# Changing a nanobody against a Maritalea cupin, one question at a time

The target is a cupin 2 conserved barrel domain-containing protein from Maritalea, and the binder is a nanobody.

Target sequence: MRVKFDDLLEKLPGPATRKWPNGVWFAPAFNSDTLSVQLYTPKTGTYPTPPGVNIIYLAIRGRADVSISGVRHDMQIGDVVPVEADVPHEFVSFTSDFAVYVVFWRSLAQIKKREKAKAEAKRKAEENA

Starting nanobody sequence: QVQLQESGGGLVQPGGSLRLSCAASGTSLEIIETGWYRQAPGKERELVASIDMFNDTDYAESVEGRFTISRDNVKNTLYLQMNSLKPEDTAMYYCRDSFTDSWGQGTQVTVSS

Structure prediction before any mutation:
Amino acid sequence: MRVKFDDLLEKLPGPATRKWPNGVWFAPAFNSDTLSVQLYTPKTGTYPTPPGVNIIYLAIRGRADVSISGVRHDMQIGDVVPVEADVPHEFVSFTSDFAVYVVFWRSLAQIKKREKAKAEAKRKAEENA
Amino acid sequence: QVQLQESGGGLVQPGGSLRLSCAASGTSLEIIETGWYRQAPGKERELVASIDMFNDTDYAESVEGRFTISRDNVKNTLYLQMNSLKPEDTAMYYCRDSFTDSWGQGTQVTVSS
Repeated sequence: MRVKFDDLLEKLPGPATRKWPNGVWFAPAFNSDTLSVQLYTPKTGTYPTPPGVNIIYLAIRGRADVSISGVRHDMQIGDVVPVEADVPHEFVSFTSDFAVYVVFWRSLAQIKKREKAKAEAKRKAEENA
Repeated sequence: QVQLQESGGGLVQPGGSLRLSCAASGTSLEIIETGWYRQAPGKERELVASIDMFNDTDYAESVEGRFTISRDNVKNTLYLQMNSLKPEDTAMYYCRDSFTDSWGQGTQVTVSS
């Protein structure tokens, strides 16, 4: 299976929405039970990340500065920038052609912790029934 | 435009089953999280079931074991299989994509003898 960068890029932007007035600049490339790969071509520095999910950014075009916990890092083609779950980050500047693959992933420990939390919540709910 | 179109609602007797569908266009349901919400007359809209980009699902306590959420990524369609329906399940059911904060128009489910 092969997903082509140009095919993903042609889907962008998705139409404007109330939350994304400048359009949707994400296109899914691959999803599985433990990871998701999406093409992202930011037009704003803000990206709402899901809680409890680790991120890896893989720069494929252009340049950016990314702020991670308030510290700026230069990001060039071929760079790999991991961001642990729930760590604040923001693309603070970027070239107009900047493109990045975003890998969302969960470790086995995070999956087990989530499953345990769901089992505990269900047990408490049954005690109150 | 992003559009979410629900279908599959209707009138059913207690103990019956229905399958709701939500066809999405203009966005992918795989990006962050999508789900089903419901609103009964005089009540607040509440989450019924959700599925995220990893196919991890969550359910409201009141529907656990009776309802199953699923997603067909090829058809870009979200489903809710509702079994063992009760009068308390009567509500307008809405599909929501959390990434775009988009809602469908809703489909009515009425469970009555």

Nothing here was tested in the laboratory: the structures and every effect on binding are computed by models. Residues are numbered sequentially along each chain.

1. The first candidate makes three changes to the starting nanobody: G26F and E30P in CDR1 and D56G in CDR2. In what direction, if any, would they move binding to the target? Prediction: no clear direction; it stays about level. Glu30 loses its hydrogen bonds to the target's Asn31, and Asp56 its salt bridges with Arg106, Arg114 and Lys118. Phe26 now packs on Pro15, and the binder's Ile31 trades a backbone hydrogen bond to Gln38 for packing against it. The new nonpolar contact may offset some of the loss, but the changes can't be separated. The starting design remains the current lead.

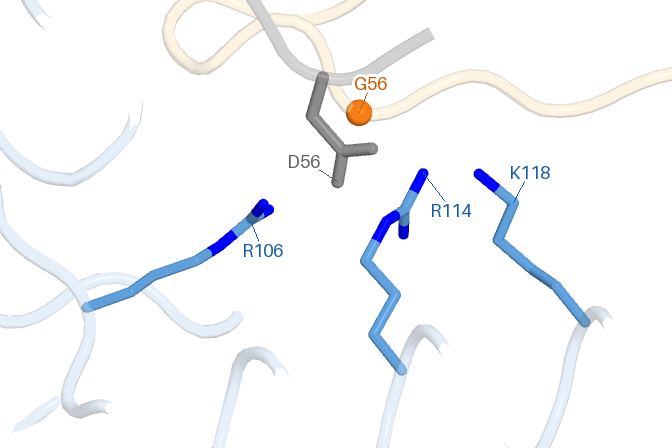
Close-up of D56G, with the old side chain in gray, the new one in orange and the target's Arg106, Arg114 and Lys118 in blue. These views use one predicted model apiece and draw its polar contacts as dashes; some don't hold up in repeat predictions, and the text doesn't count them.

2. Next come three CDR3 changes: S98V, D101Q and S102T. Is their combined effect on affinity positive, negative or null? Prediction: null, or close to it. Asp101 forms a salt bridge with the target's Arg18 and lies against Lys19; Gln101 keeps only the Lys19 contact, as expected of a side chain without charge. Ser98 and Ser102 made only slight contacts, and their replacements make no steady ones. Nearby, the binder's Phe99 also reaches Pro48. The current lead is unchanged.

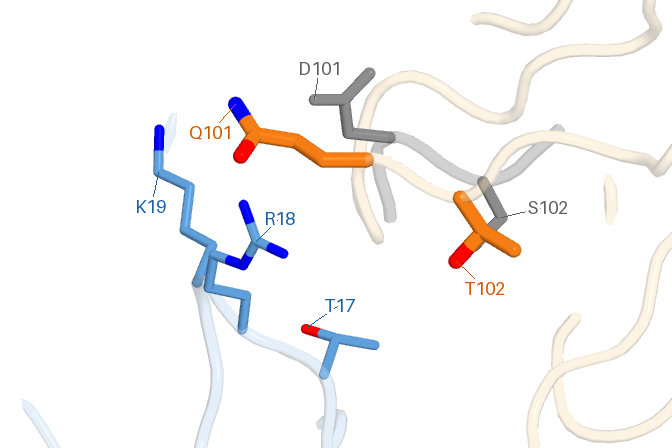
Close-up of D101Q and S102T beside the target's Thr17, Arg18 and Lys19.

3. Now S28D and I31L in CDR1 join N55Q in CDR2. If we swap in this candidate, does the binder hold onto the target any differently? Prediction: yes, it loses hold. In the current lead, Ser28 and Ile31 both pack on the target's Pro28, Ile31 adds a backbone hydrogen bond to Gln38, and Asn55 lightly meets Asp33. The model can't place the changed side chains reliably, so their new contacts are unknown. A charged Asp28 may sit poorly beside nonpolar Pro28, though any of the three could be responsible. The lead stays.

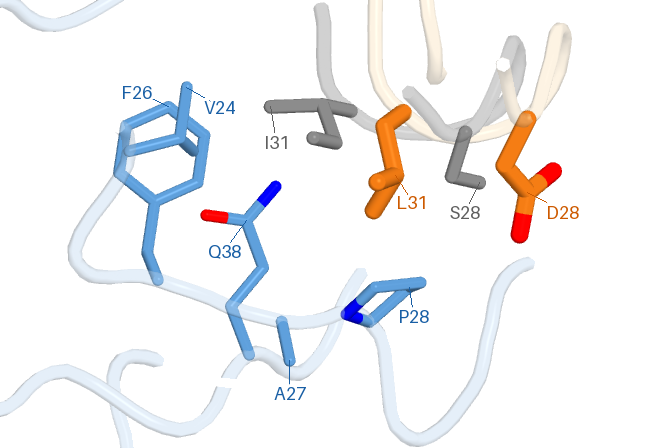
Close-up of S28D and I31L near the target's Val24, Phe26, Ala27, Pro28 and Gln38.

4. This candidate combines I31V in CDR1, D58N in CDR2 and F99W in CDR3. Would it disrupt binding to the target? Prediction: yes, binding is disrupted. Ile31 packs on the target's Pro28, Asp58 forms a salt bridge with Arg114, and Phe99 rests among Trp20, Val24 and Phe26 with a backbone hydrogen bond to Trp20. No dependable placement emerges for the replacements. Tryptophan is larger than phenylalanine and may not fit the same space, but the trio hides which change matters. It is set aside.

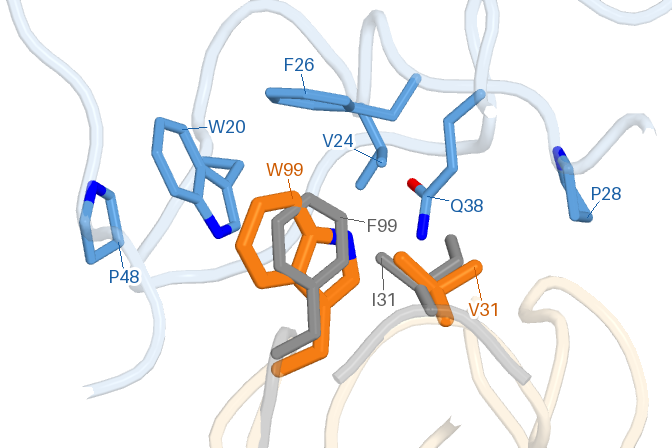
Close-up of I31V and F99W near the target's Trp20, Val24, Phe26, Pro28, Gln38 and Pro48.

5. A single CDR2 change follows: M53F. In what direction, if any, would it move binding? Prediction: none to speak of; it stays put. Met53 packs on the target's Ser36, Pro50 and Phe104, and Phe53 touches the same three. Both side chains are large and nonpolar, which probably explains the similar result. Elsewhere, the binder's Asp101 loses its salt bridge with Arg18. The current lead still carries Met53.

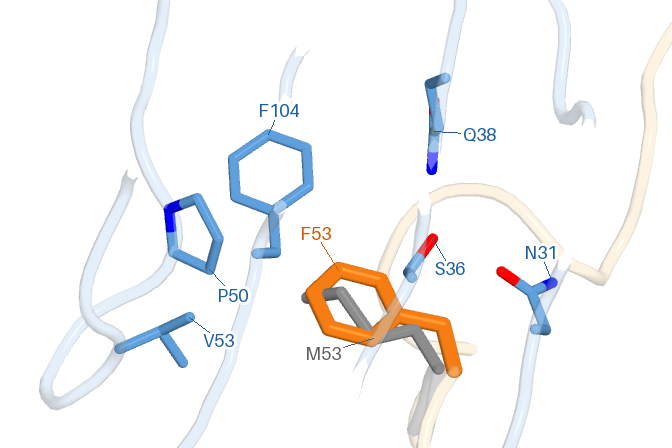
Close-up of M53F near the target's Asn31, Ser36, Gln38, Pro50, Val53 and Phe104.

6. Another single change, S28Y, falls in CDR1. Is its effect on affinity positive, negative or null? Prediction: positive. Ser28 touches only the target's Pro28, whereas Tyr28 covers Pro28 and Lys11 as well. Its larger aromatic side chain likely accounts for the wider contact. Ile31 also gains packing on Gln38, while Asp101 loses its contacts with Arg18 and Lys19. This candidate becomes the current lead, so Tyr28 is carried forward.

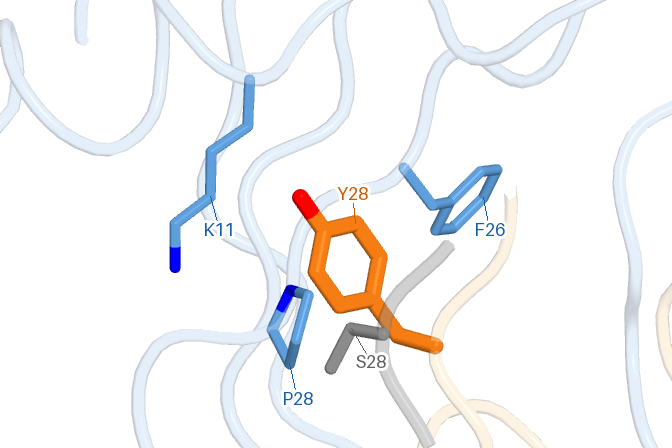
Close-up of S28Y near the target's Lys11, Phe26 and Pro28.

7. On the Tyr28 background, we try G26K and E30D in CDR1 with F99W in CDR3. Does the binder hold on any differently? Prediction: yes, it loses hold. Lys26 gains packing on the target's Pro15. Asp30 keeps the backbone hydrogen bond to Asn31 but no longer packs on Pro28 and Asn31. Trp99 gives up its backbone bond to Trp20 and its contacts with Trp20, Val24 and Pro48, turning towards Gln38, Pro50 and Phe104 while still touching Phe26. The bulkier ring may be unable to settle where Phe99 sat, though the changes came together. The lead is kept.

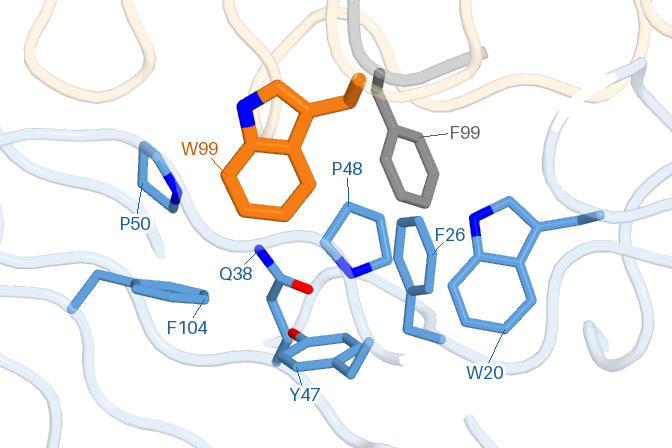
Close-up of F99W near the target's Trp20, Phe26, Gln38, Tyr47, Pro48, Pro50 and Phe104.

8. The next candidate pairs G26Y in CDR1 with D52Y and F54T in CDR2. Would it disrupt binding? Prediction: yes, and severely. Asp52 forms a salt bridge with the target's Arg106. Phe54 packs broadly, across Asp33, Thr34, Leu35, Val53, Phe104, Trp105 and Arg106. The replacements have no trustworthy modelled position. Threonine is probably too small to cover that surface, but the loss of Asp52's charge could matter too. The lead is unchanged.

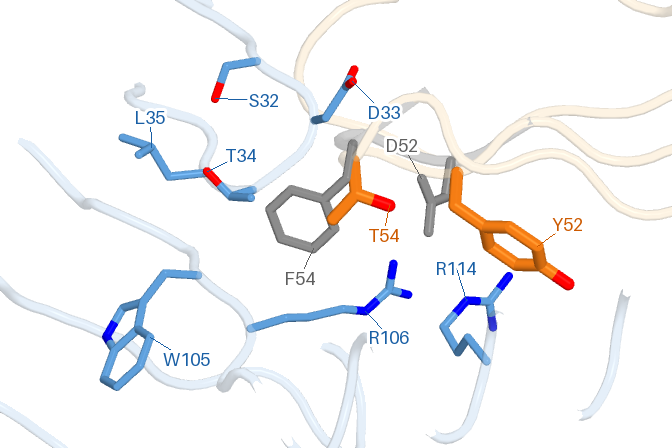
Close-up of D52Y and F54T, laid onto the earlier design's pose, near the target's Ser32, Asp33, Thr34, Leu35, Trp105, Arg106 and Arg114.

9. Here Y28S reverses an earlier change, alongside F99N and T100L in CDR3. In what direction, if any, would binding move? Prediction: downward, by a large margin. Tyr28 packs on the target's Lys11 and Pro28, Phe99 on Trp20, Val24, Phe26 and Pro48, and Thr100 on Thr17. The model gives no reliable view of what replaces these contacts. Polar Asn99 is likely a poor match for such nonpolar surroundings, although its share of the loss is unknown. Tyr28 and Phe99 remain in the lead.

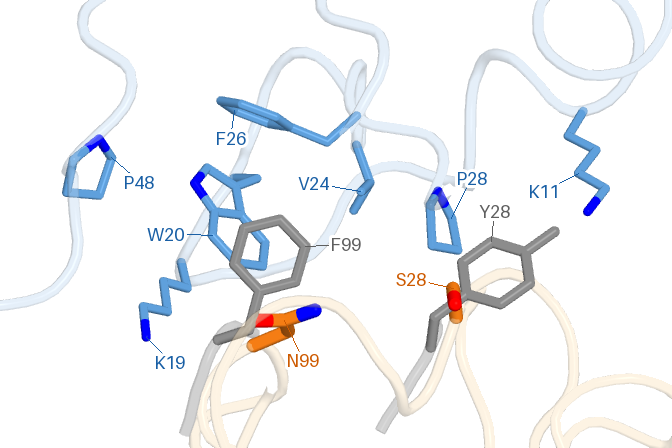
Close-up of Y28S and F99N near the target's Lys11, Lys19, Trp20, Val24, Phe26, Pro28 and Pro48.

10. E30L is tried alone in CDR1. Is its effect on affinity positive, negative or null? Prediction: negative. Glu30 packs on the target's Pro28 and Asn31 and makes a backbone hydrogen bond to Asn31. Leu30 keeps only the Pro28 contact, and neighboring Tyr28 lets go of Lys11. A nonpolar side chain may suit Pro28 but offers little to polar Asn31. Glu30 stays in the current lead.

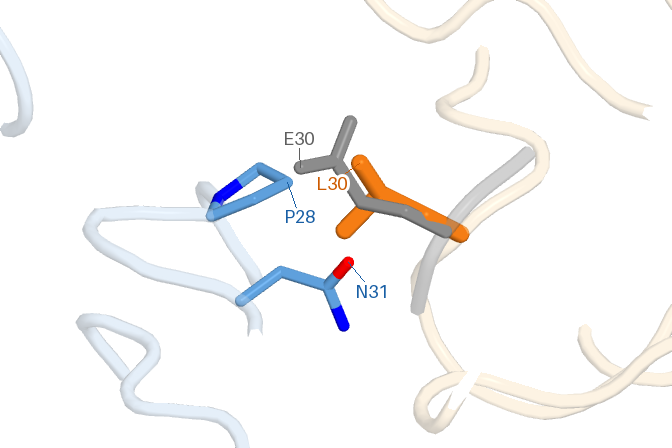
Close-up of E30L near the target's Pro28 and Asn31.

11. Now F54M and D58S in CDR2 arrive with F99V in CDR3. Does this candidate hold onto the target any differently? Prediction: yes, it holds on better. Met54 touches every target residue that Phe54 did, consistent with its being large and nonpolar. Ser58 loses the salt bridge with Arg114. Val99 keeps its backbone bond to Trp20 and packing on Phe26, but not the contacts with Trp20, Val24 and Pro48. Val2 and Ile31 each lose a contact as well. These contacts don't explain the gain, nor can it be credited to one change. All three are carried into the new current lead.

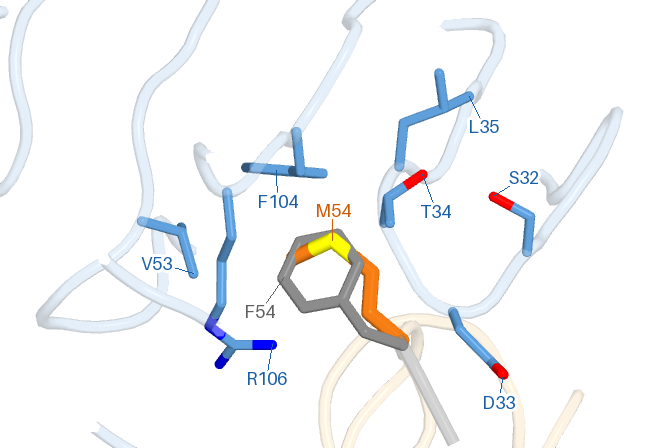
Close-up of F54M near the target's Ser32, Asp33, Thr34, Leu35, Val53, Phe104 and Arg106.

12. The following candidate has I31V and I32P in CDR1 and N55E in CDR2. Would it disrupt binding? Prediction: yes, heavily. Ile31 packs on the target's Phe26 and Pro28 and makes a backbone hydrogen bond to Gln38; Ile32 packs on Pro50 and Phe104; Asn55 hydrogen-bonds to Asp33. Where the new side chains would settle is unclear. Glu55 would put a negative charge near negative Asp33, a possible source of repulsion, but the trio cannot be untangled. The lead stands.

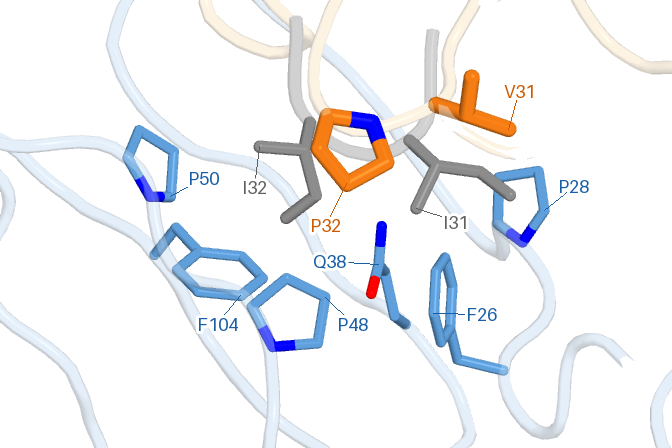
Close-up of I31V and I32P near the target's Phe26, Pro28, Gln38, Pro48, Pro50 and Phe104.

13. This time I32D in CDR1 is combined with D52E in CDR2 and V99F in CDR3. In what direction, if any, would binding move? Prediction: upward. Asp32 gives up packing on the target's Pro50 and Phe104, while Glu52 keeps the salt bridge with Arg106. Phe99 again packs on Trp20, Val24 and Phe26, with backbone hydrogen bonds to Lys19 and Trp20. Asp101 also regains its salt bridge with Arg18. The larger aromatic side chain at 99 may help, but the changes are not isolated. This candidate becomes the current lead, with all three included.

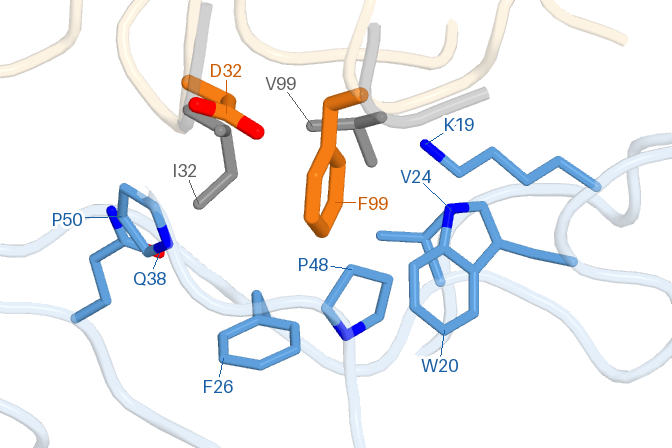
Close-up of I32D and V99F near the target's Lys19, Trp20, Val24, Phe26, Gln38, Pro48 and Pro50.

14. E30L returns, alone, on this newer background. Is its effect on affinity positive, negative or null? Prediction: strongly negative. Leu30 again keeps Pro28 but loses Asn31. Ile31's backbone bond to Gln38, Glu52's salt bridge with Arg106 and Met53's backbone bond to Asn31 disappear too. New polar contacts form, including a salt bridge between Asp32 and the target's Lys19, yet they seem not to compensate. Glu30 remains in the lead.

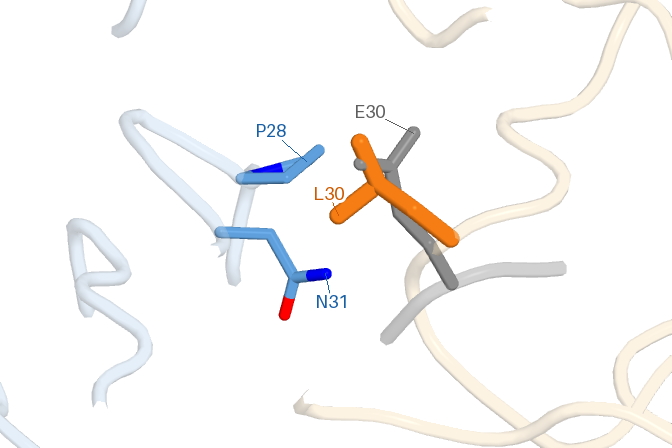
Close-up of E30L in the newer background, near the target's Pro28 and Asn31.

15. Finally for CDR1 and CDR2 together, consider G26W, E30Y and T57Y. Does the binder hold on any differently? Prediction: yes, it loses hold by a wide margin. Trp26 packs on the target's Pro15, and Tyr30 still packs on Pro28 and Asn31 but without the backbone bond to Asn31. Tyr57 loses its backbone bond to Lys118, and Glu52 its salt bridge with Arg106. Added aromatic bulk may disturb the surrounding fit, though no single change can be blamed. The lead is unchanged.

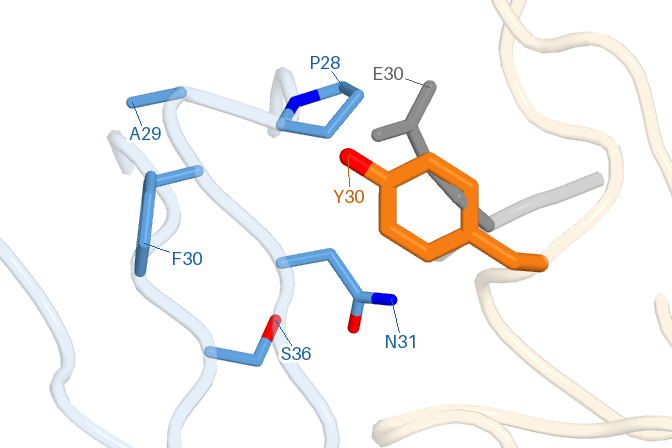
Close-up of E30Y near the target's Pro28, Ala29, Phe30, Asn31 and Ser36.

The overall best is therefore the candidate from paragraph 13, predicted to bind far better than the starting nanobody. It differs by S28Y, I32D, D52E, F54M and D58S.

Final nanobody sequence: QVQLQESGGGLVQPGGSLRLSCAASGTYLEIDETGWYRQAPGKERELVASIEMMNDTSYAESVEGRFTISRDNVKNTLYLQMNSLKPEDTAMYYCRDSFTDSWGQGTQVTVSS

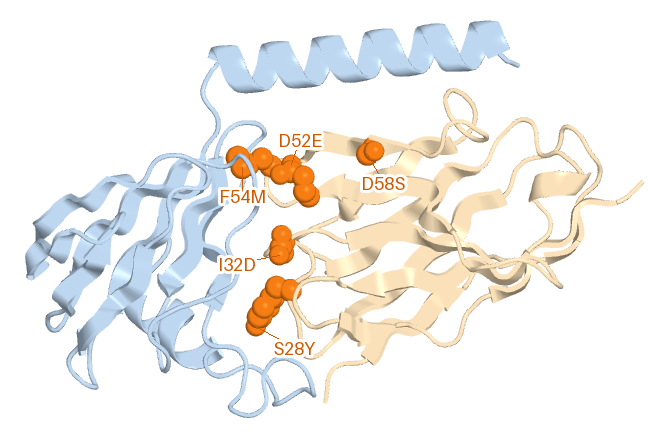
The whole final complex, with the target in pale blue, the binder in pale orange and the side chains that differ from the start shown as orange spheres.

What does this target want from a binder? The predictions favor a tyrosine at 28, over the target's Lys11 and Pro28, and glutamate at 30, beside Asn31. Leucine at 30 loses ground both times it is tried alone. Position 54 favors a large nonpolar side chain, with methionine or phenylalanine covering the same broad patch; position 53 accepts either of those two. An acid at 52 can pair with Arg106. At 99, phenylalanine suits the pocket of Trp20, Val24 and Phe26. Valine also appears in an improved candidate, whereas tryptophan and asparagine appear only in weaker ones.

Other lessons are less certain. Ile31 and Asn55 are worth keeping, since their replacements appear only in losing groups, never alone. The salt bridges from 56, 58 and 101 look less essential, as each is lost in some candidate that holds level or improves. What the predictions advise avoiding is a small polar residue at 54, extra bulk at 99, and any casual replacement of Glu30.